Interviewer: How does a small helical binder grip a site where greasy strand residues lie among loops rich in serine and glycine? The target is a glutamine amidotransferase domain-containing protein from Chloroflexota.

Target sequence: MGDSNLSILIISENSINKVLAEMLVDRKIEILLENKLTEDLSGLILLTNKLNDQNKKIIHEIFMKNIPILGINKGFEGLNTYFGGKKSQNIKMVNSSPQLFLSPGSKLSHIIGGSGWVKSDLDPSYTIFQKELSEFFFASIISEEGEIIGFEKPGENWVFGINFDPTDSNLPKGFNNLITVFLDKCLESNS

Starting minibinder: MKNDLDLREVVKIFIKHFPGRLDKVSEEEVEDFAEFASVLSGKKISKDQILSELKEFLESYRR

Predicted complex (target, then binder):
């Protein structure tokens, strides 16, 4: 049935990037910007590291309802700190264009479609190491220097943080799958 | 290295990575995790070190 609308809350400081917005529109996903929990809410995309008390309350409710959550770049840091992690001490990576290790058996490696070492041209900000990572999360994508580029919550919840824009045209093979699989998961959760 | 993790901390991460199926983890999966842990910690960690520490950790947990 094409009559049911998936809705996704986006928490951001700025306007939503055009590619992401087009992906949501193409899937007939309603974009919610108000910090309100609706009965039809099927996903959360976090794009900021600046969370007010209302943001924190709605993130809590979304998590407790097992609704999928994706934090991107600033939202990678915001999601980590929300769950008890520490803020990044580094604005940029030690090495530009780092090689990345995709942890075998992780959710992110399955979504990407491979594990082990991959080459990248990524230059993420808000990089963290294991000591800054929330105990809720497993570091599923790491650089050769041990910097965390992607994390996930183990178990049944779909909560991911990534330190790259999954809509970029210059990603390693499979990295753009994350946003499409995330949106597909949101559709499944609403059924 | 910024990830100065001892082997006990590595085993705690291992347990979280294989929730509810520690008894079904293959040798290949432990070897893959050992490579991950070596990358994460910046020092060589072997399959045998993980398995040995896991056994000690689980035995201590009974107390």
């Amino acid at each position: 049935m094409g009559d049911s609308n998936l809705s996704i809350l986006i928490i951001s400081e700025n306007s939503i990037n055009k590619v992401l917005a087009e992906m949501l529109v193409d899937r007939k996903i309603e974009i919610l910007l108000e910090n309100k929990l609706t009965e039809d809410l099927s996903g959360l995309i976090l794009l900021t590291n600046k969370l007010n008390d209302q943001n924190k309350k709605i993130i809590h409710e979304i998590f407790m309802k097992n609704i999928p959550i994706l934090g991107i770049n600033k939202g990678f840091e915001g999601l980590n700190t929300y769950f008890g992690g520490k803020k990044s001490q580094n604005i940029k990576m030690v090495n530009s264009s780092p090689q990345l290790f995709l942890s075998p058996g992780s959710k992110l490696s399955h979504i990407i479609g491979g594990s082990g070492w991959v080459k990248s041209d990524l230059d993420p900000s808000y990089t963290i190491f294991q000591k800054e990572l929330s105990e809720f999360f497993f570091a599923s994508i790491i650089s050769e220097e041990g910097e965390i580029i992607g994390f996930e919550k183990p178990g049944e919840n779909w909560v991911f943080g990534i330190n790259f824009d999954p809509t970029d045209s210059n990603l390693p093979k499979g990295f753009n799958n994350l946003i499409t699989v995330f949106l597909d998961k949101c559709l499944e959760s609403n059924s | 290295m910024k990830n100065d993790l001892d082997l006990r901390e590595v085993v705690k991460i291992f347990i979280k990575h294989f929730p509810g199926r520690l008894d079904k983890v293959s040798e290949e999966e432990v070897e893959d995790f050992a490579e991950f842990a070596s990358v994460l910690s910046g020092k060589k960690i072997s399959k045998d070190q993980i398995l040995s520490e896991l056994k000690e950790f689980l035995e201590s947990y009974r107390r």

Designer: It has to cover nonpolar surface while satisfying the polar groups it buries. All structures and binding changes here are computed by a prediction model, not measured. Residues numbered above 100 are the target's, the rest are the binder's, and each step is compared with the reference, the best design so far.

Interviewer: We begin with K2R and H17E. K2, in the opening loop, touches F129. H17, in helix 1, meets S106 and F138 and hydrogen-bonds to the P104 backbone.

Designer: The pair ranks better and becomes the reference. R2 stays against F129, E17 hydrogen-bonds to S103, and K16 gains contacts with F137, F138 and P154. A carboxylate plausibly suits the serine hydroxyl, though neither edit is isolated.

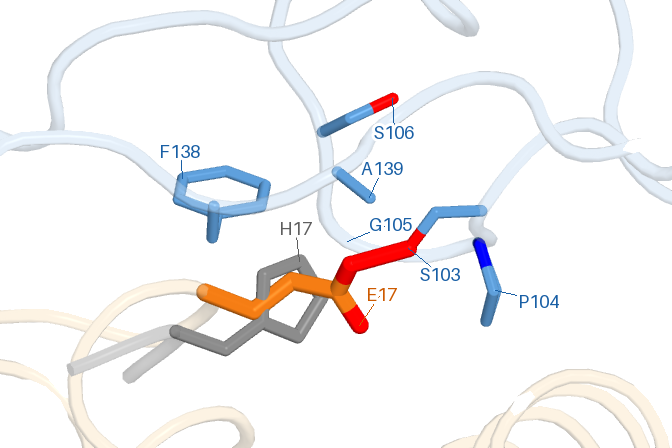
H17E near S103, G105 and F138, with the old side chain gray, the new one orange and target residues blue. In every panel, a dashed line is a polar contact in that particular model; a bond that most other predictions lack is treated as absent in the text.

Interviewer: What about R2K with K16N? R2 touches F129, while K16 bonds to the E135 and F137 backbones.

Designer: The modelled interaction gets weaker, so the reference stands. N16 still touches F138 and P154 but loses those bonds, probably for lack of reach. The reversion at position 2 may also contribute.

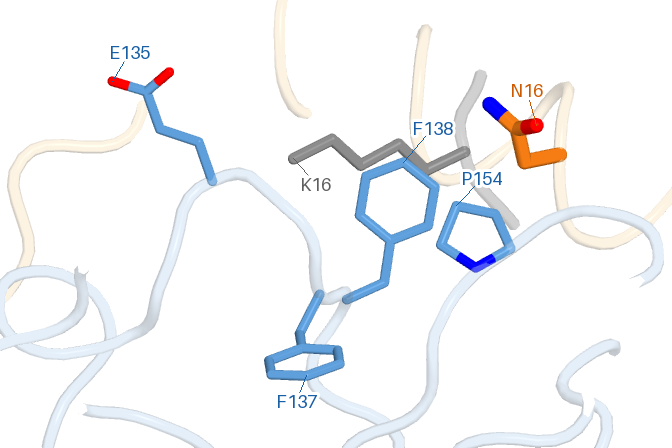
K16N beside E135, F137, F138 and P154.

Interviewer: E35, in helix 2, lies against F101 and hydrogen-bonds to W117. What does E35A do?

Designer: It is predicted to be neutral and isn't kept. Alanine retains the F101 contact, so the lost bond seems to be worth little.

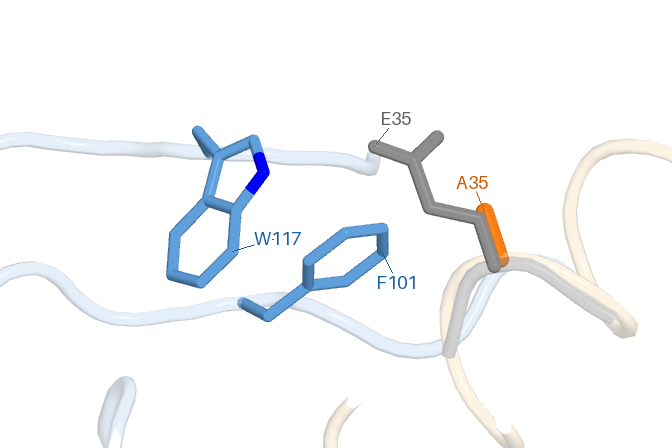
E35A beside F101 and W117.

Interviewer: And I13V with F18H? I13 grazes Q130 and F138, and F18 rests on G105.

Designer: That ranks far worse and is dropped. V13 touches F138 and H18 still meets G105, but N3 and K16 each lose a backbone bond. Smaller or more polar side chains may support helix 1 less well.

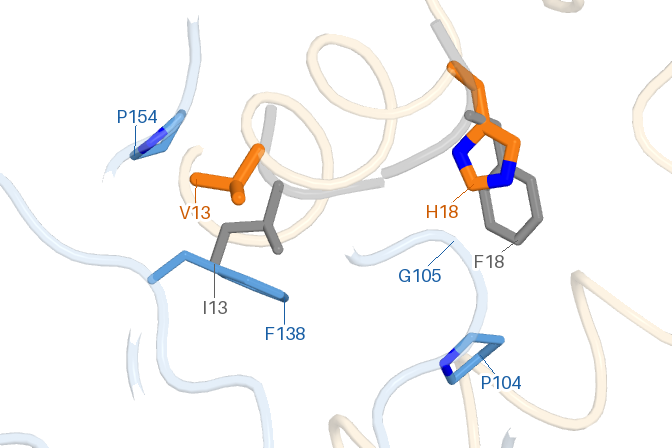
I13V and F18H near P104, G105 and F138, with the old binder laid onto the new pose.

Interviewer: V10 has no steady contact with the target. How does V10L fare?

Designer: It is predicted to be strongly deleterious and is discarded. The model can't place the binder confidently. Interface contacts don't explain this; leucine may disturb the binder's own core.

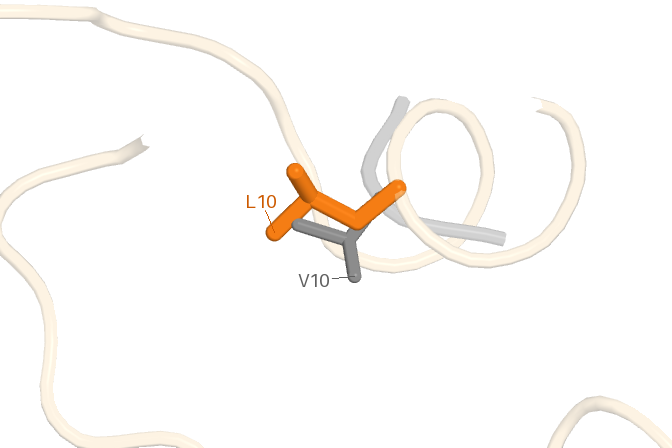
V10L, with no target residue close enough to draw.

Interviewer: Take P19Y with D32E. P19, in a loop, just brushes G155, and D32, in helix 2, touches P104.

Designer: Together they are expected to enhance affinity, and both join the reference. Y19 lies against G155, where the absent side chain may leave room for a ring. The longer E32 reaches F101 and bonds to S115 and the G116 backbone.

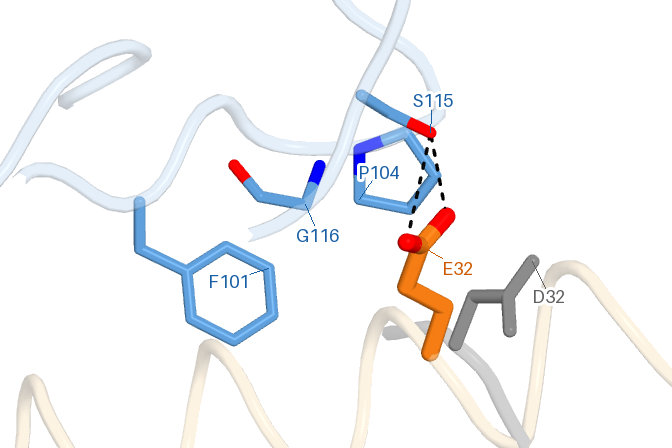
D32E among F101, P104, S115 and G116.

Interviewer: K47, in helix 3, makes no lasting target contact. What happens with K47A?

Designer: The ranking hardly moves, and the lysine stays. Alanine makes no steady contact either, as befits a position away from the interface.

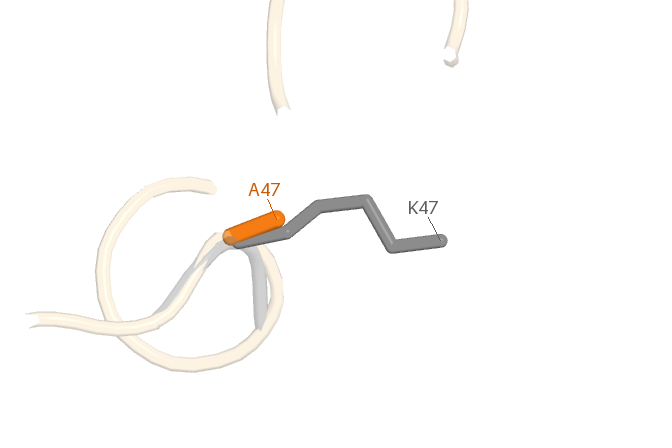
K47A, with no target residue close enough to draw.

Interviewer: E32 now touches F101 and P104 and bonds to S115 and G116. What about E32A?

Designer: The modelled interaction is essentially unchanged, and the reference keeps E32. Alanine touches only P104, so those bonds look dispensable. The earlier gain may owe more to Y19, or to removing aspartate.

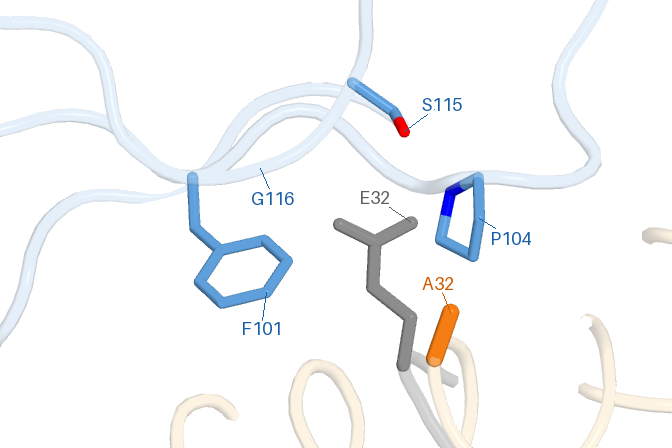
E32A near F101, P104, S115 and G116.

Interviewer: M1, at the binder's tip, skims E145. How does M1N compare?

Designer: The modelled interaction gets stronger, making this the reference. N1 sits against E145 and hydrogen-bonds to its backbone. A small amide probably suits this polar loop better than methionine does.

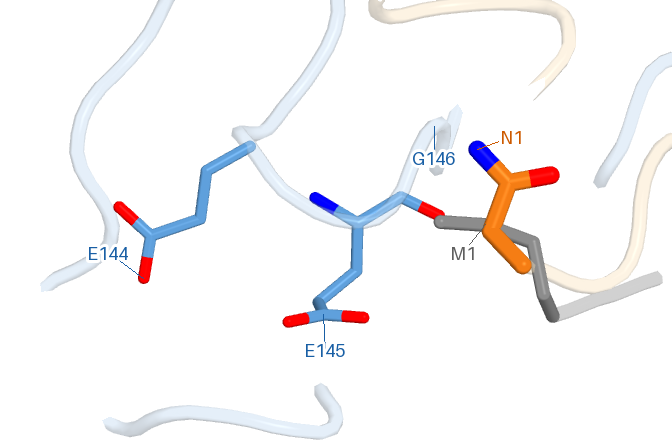
M1N beside E144, E145 and G146.

Interviewer: F33, in helix 2, has only a glancing contact with P104. And F33I?

Designer: It ranks far worse and is rejected. No reliable binding arrangement emerges. So slight a contact can't explain that, and I suspect the ring supports the binder's fold.

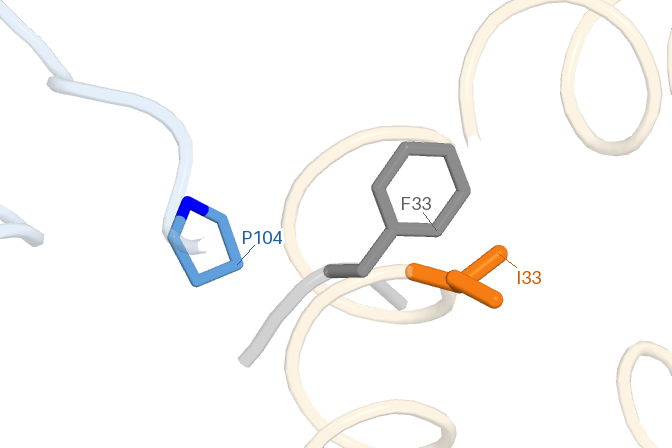
F33I near P104, with the variant laid onto the earlier design's pose.

Interviewer: Consider F36Y with L40F. F36 sits against F101, S103 and I142, and L40 against I142.

Designer: They are expected to reduce affinity sharply, so neither is kept. Y36 bonds to the A139 backbone, and F40 also reaches Q130, A139 and I148. But E17 loses its bonds to S103 and the G105 backbone and ends up near the like-charged E152. The added bulk may shift the binder.

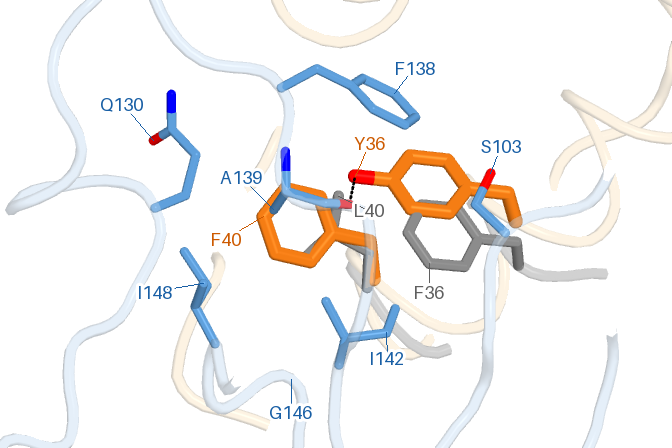
F36Y and L40F among S103, Q130, A139, I142 and I148.

Interviewer: What of R2E with N3S? Both old residues touch F129, and N3 also bonds to the Q130 and G146 backbones.

Designer: This ranks worse, leaving the reference in place. Neither new residue holds a steady contact. Serine may be too short, and glutamate may be unwelcome near the acidic loop around E145.

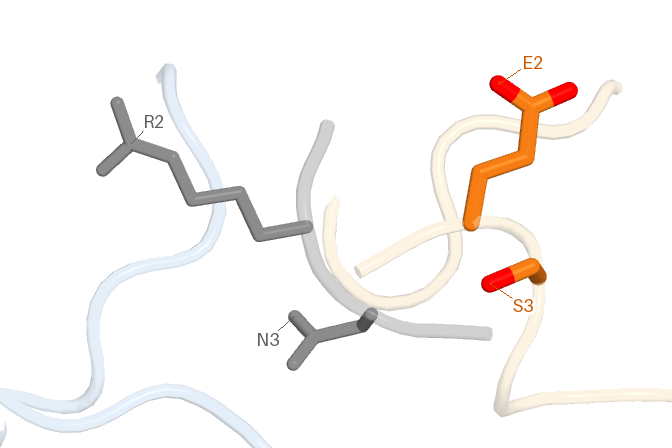
N3S and R2E, with the old binder laid onto the new pose and no target residue close enough to draw.

Interviewer: Now N1D with F36H. N1 bonds to the E145 backbone, and F36 covers F101, S103 and I142.

Designer: The pair is predicted to be highly deleterious and is set aside. The binder's placement becomes uncertain. Aspartate could repel E145, and histidine could be too polar for the patch, but the effects can't be separated.

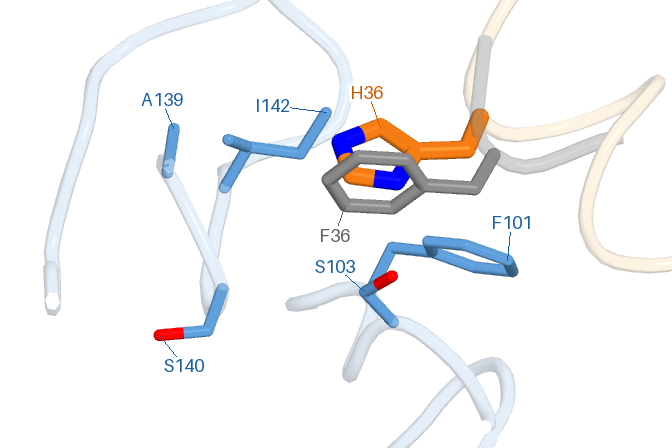
F36H among F101, S103, A139 and I142.

Interviewer: And F36Y alone, at that same F101, S103 and I142 patch?

Designer: The modelled interaction gets weaker, so F36 stays. Tyrosine keeps those contacts and bonds to the A139 backbone, which perhaps fails to repay burying a hydroxyl. The drop is smaller than with L40F, suggesting that edit carries its own cost.

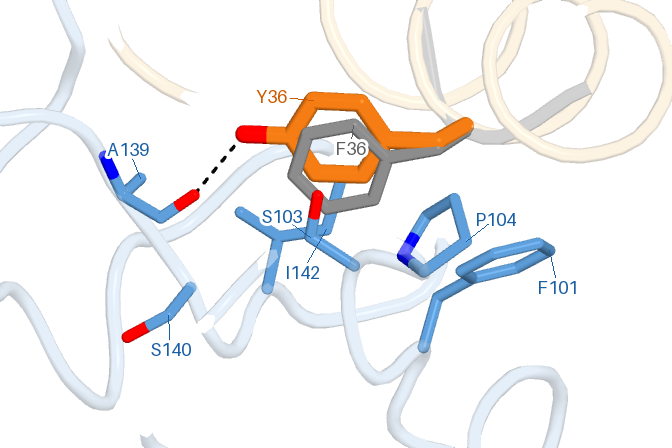
F36Y among F101, S103, A139 and I142.

Interviewer: How about N1S with E17I? N1 holds E145, while E17 bonds to S103 and the G105 backbone.

Designer: Expected affinity falls steeply, and the reference is unchanged. S1 loses its hold, and I17 touches G105 and F138 without hydrogen bonds. Y19 also leaves G155. Losing polar anchors at both places probably loosens the fit.

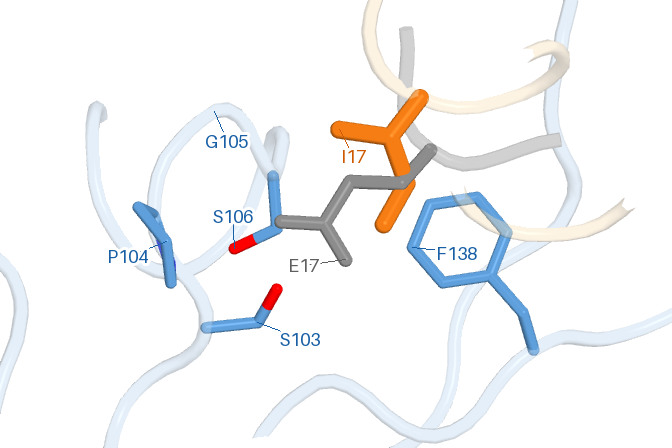
E17I beside S103, G105 and F138.

Interviewer: Next come F33Y and E35D. F33 grazes P104, and E35 meets F101 and W117.

Designer: They rank far worse and aren't adopted. The model finds no convincing placement. Since position 35 tolerates alanine, suspicion falls on Y33, though aspartate could also destabilize the helix.

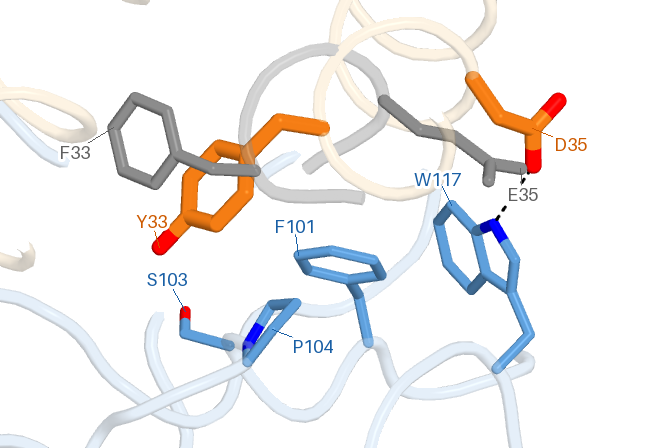
F33Y and E35D near F101, P104 and W117.

Interviewer: And R2I with E17L? R2 lies on F129, and E17 has its bonds to S103 and G105.

Designer: The modelled interaction gets much weaker, so both are dropped. I2 touches F129 and K131, and L17 touches G105, S106 and F138. However, position 17 makes no hydrogen bonds, and K16 loses its own. Nonpolar contact seems a poor substitute here.

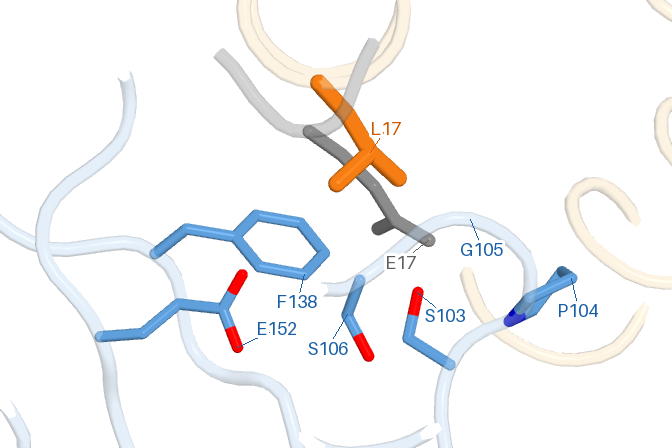
E17L near S103, G105, S106 and F138.

Interviewer: Which design comes out best overall?

Designer: The one carrying M1N, K2R, H17E, P19Y and D32E. It ranks far better than the start, and its predicted interface is confident.

Final sequence: NRNDLDLREVVKIFIKEFYGRLDKVSEEEVEEFAEFASVLSGKKISKDQILSELKEFLESYRR

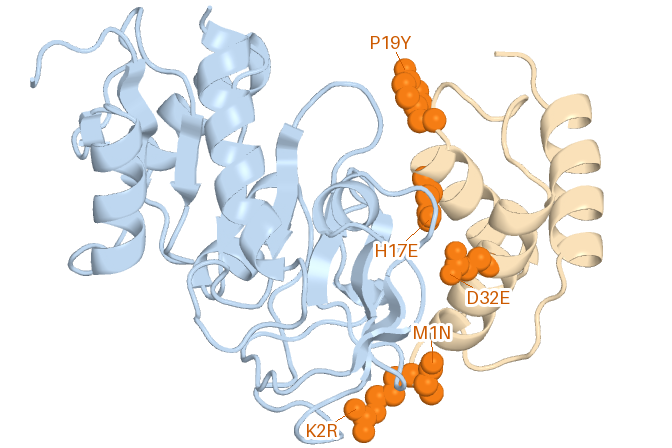
The final complex, target pale blue and binder pale orange, with side chains that differ from the start as orange spheres.

Interviewer: So what does this target want from a binder?

Designer: The predictions favor a nonpolar center with well-placed polar anchors around it. In the center, F36 covers F101 and I142, with V39 and L40 alongside. Around it, they favor asparagine at position 1 for the E145 backbone, R2 and N3 by F129, a long lysine at 16 for the E135 and F137 backbones, glutamate at 17 for S103 and G105, and a ring at 19 over G155. Several of these preferences rest on paired edits.

Positions 32, 35 and 47 each tolerate alanine, so a modelled hydrogen bond need not add affinity. The predictions argue against polar rings at 36, extra bulk at 40, nonpolar residues at 17 and shortened anchors. They also favor leaving V10 and F33, and probably I13 and F18, alone, since these may shape the binder even where they touch little of the target.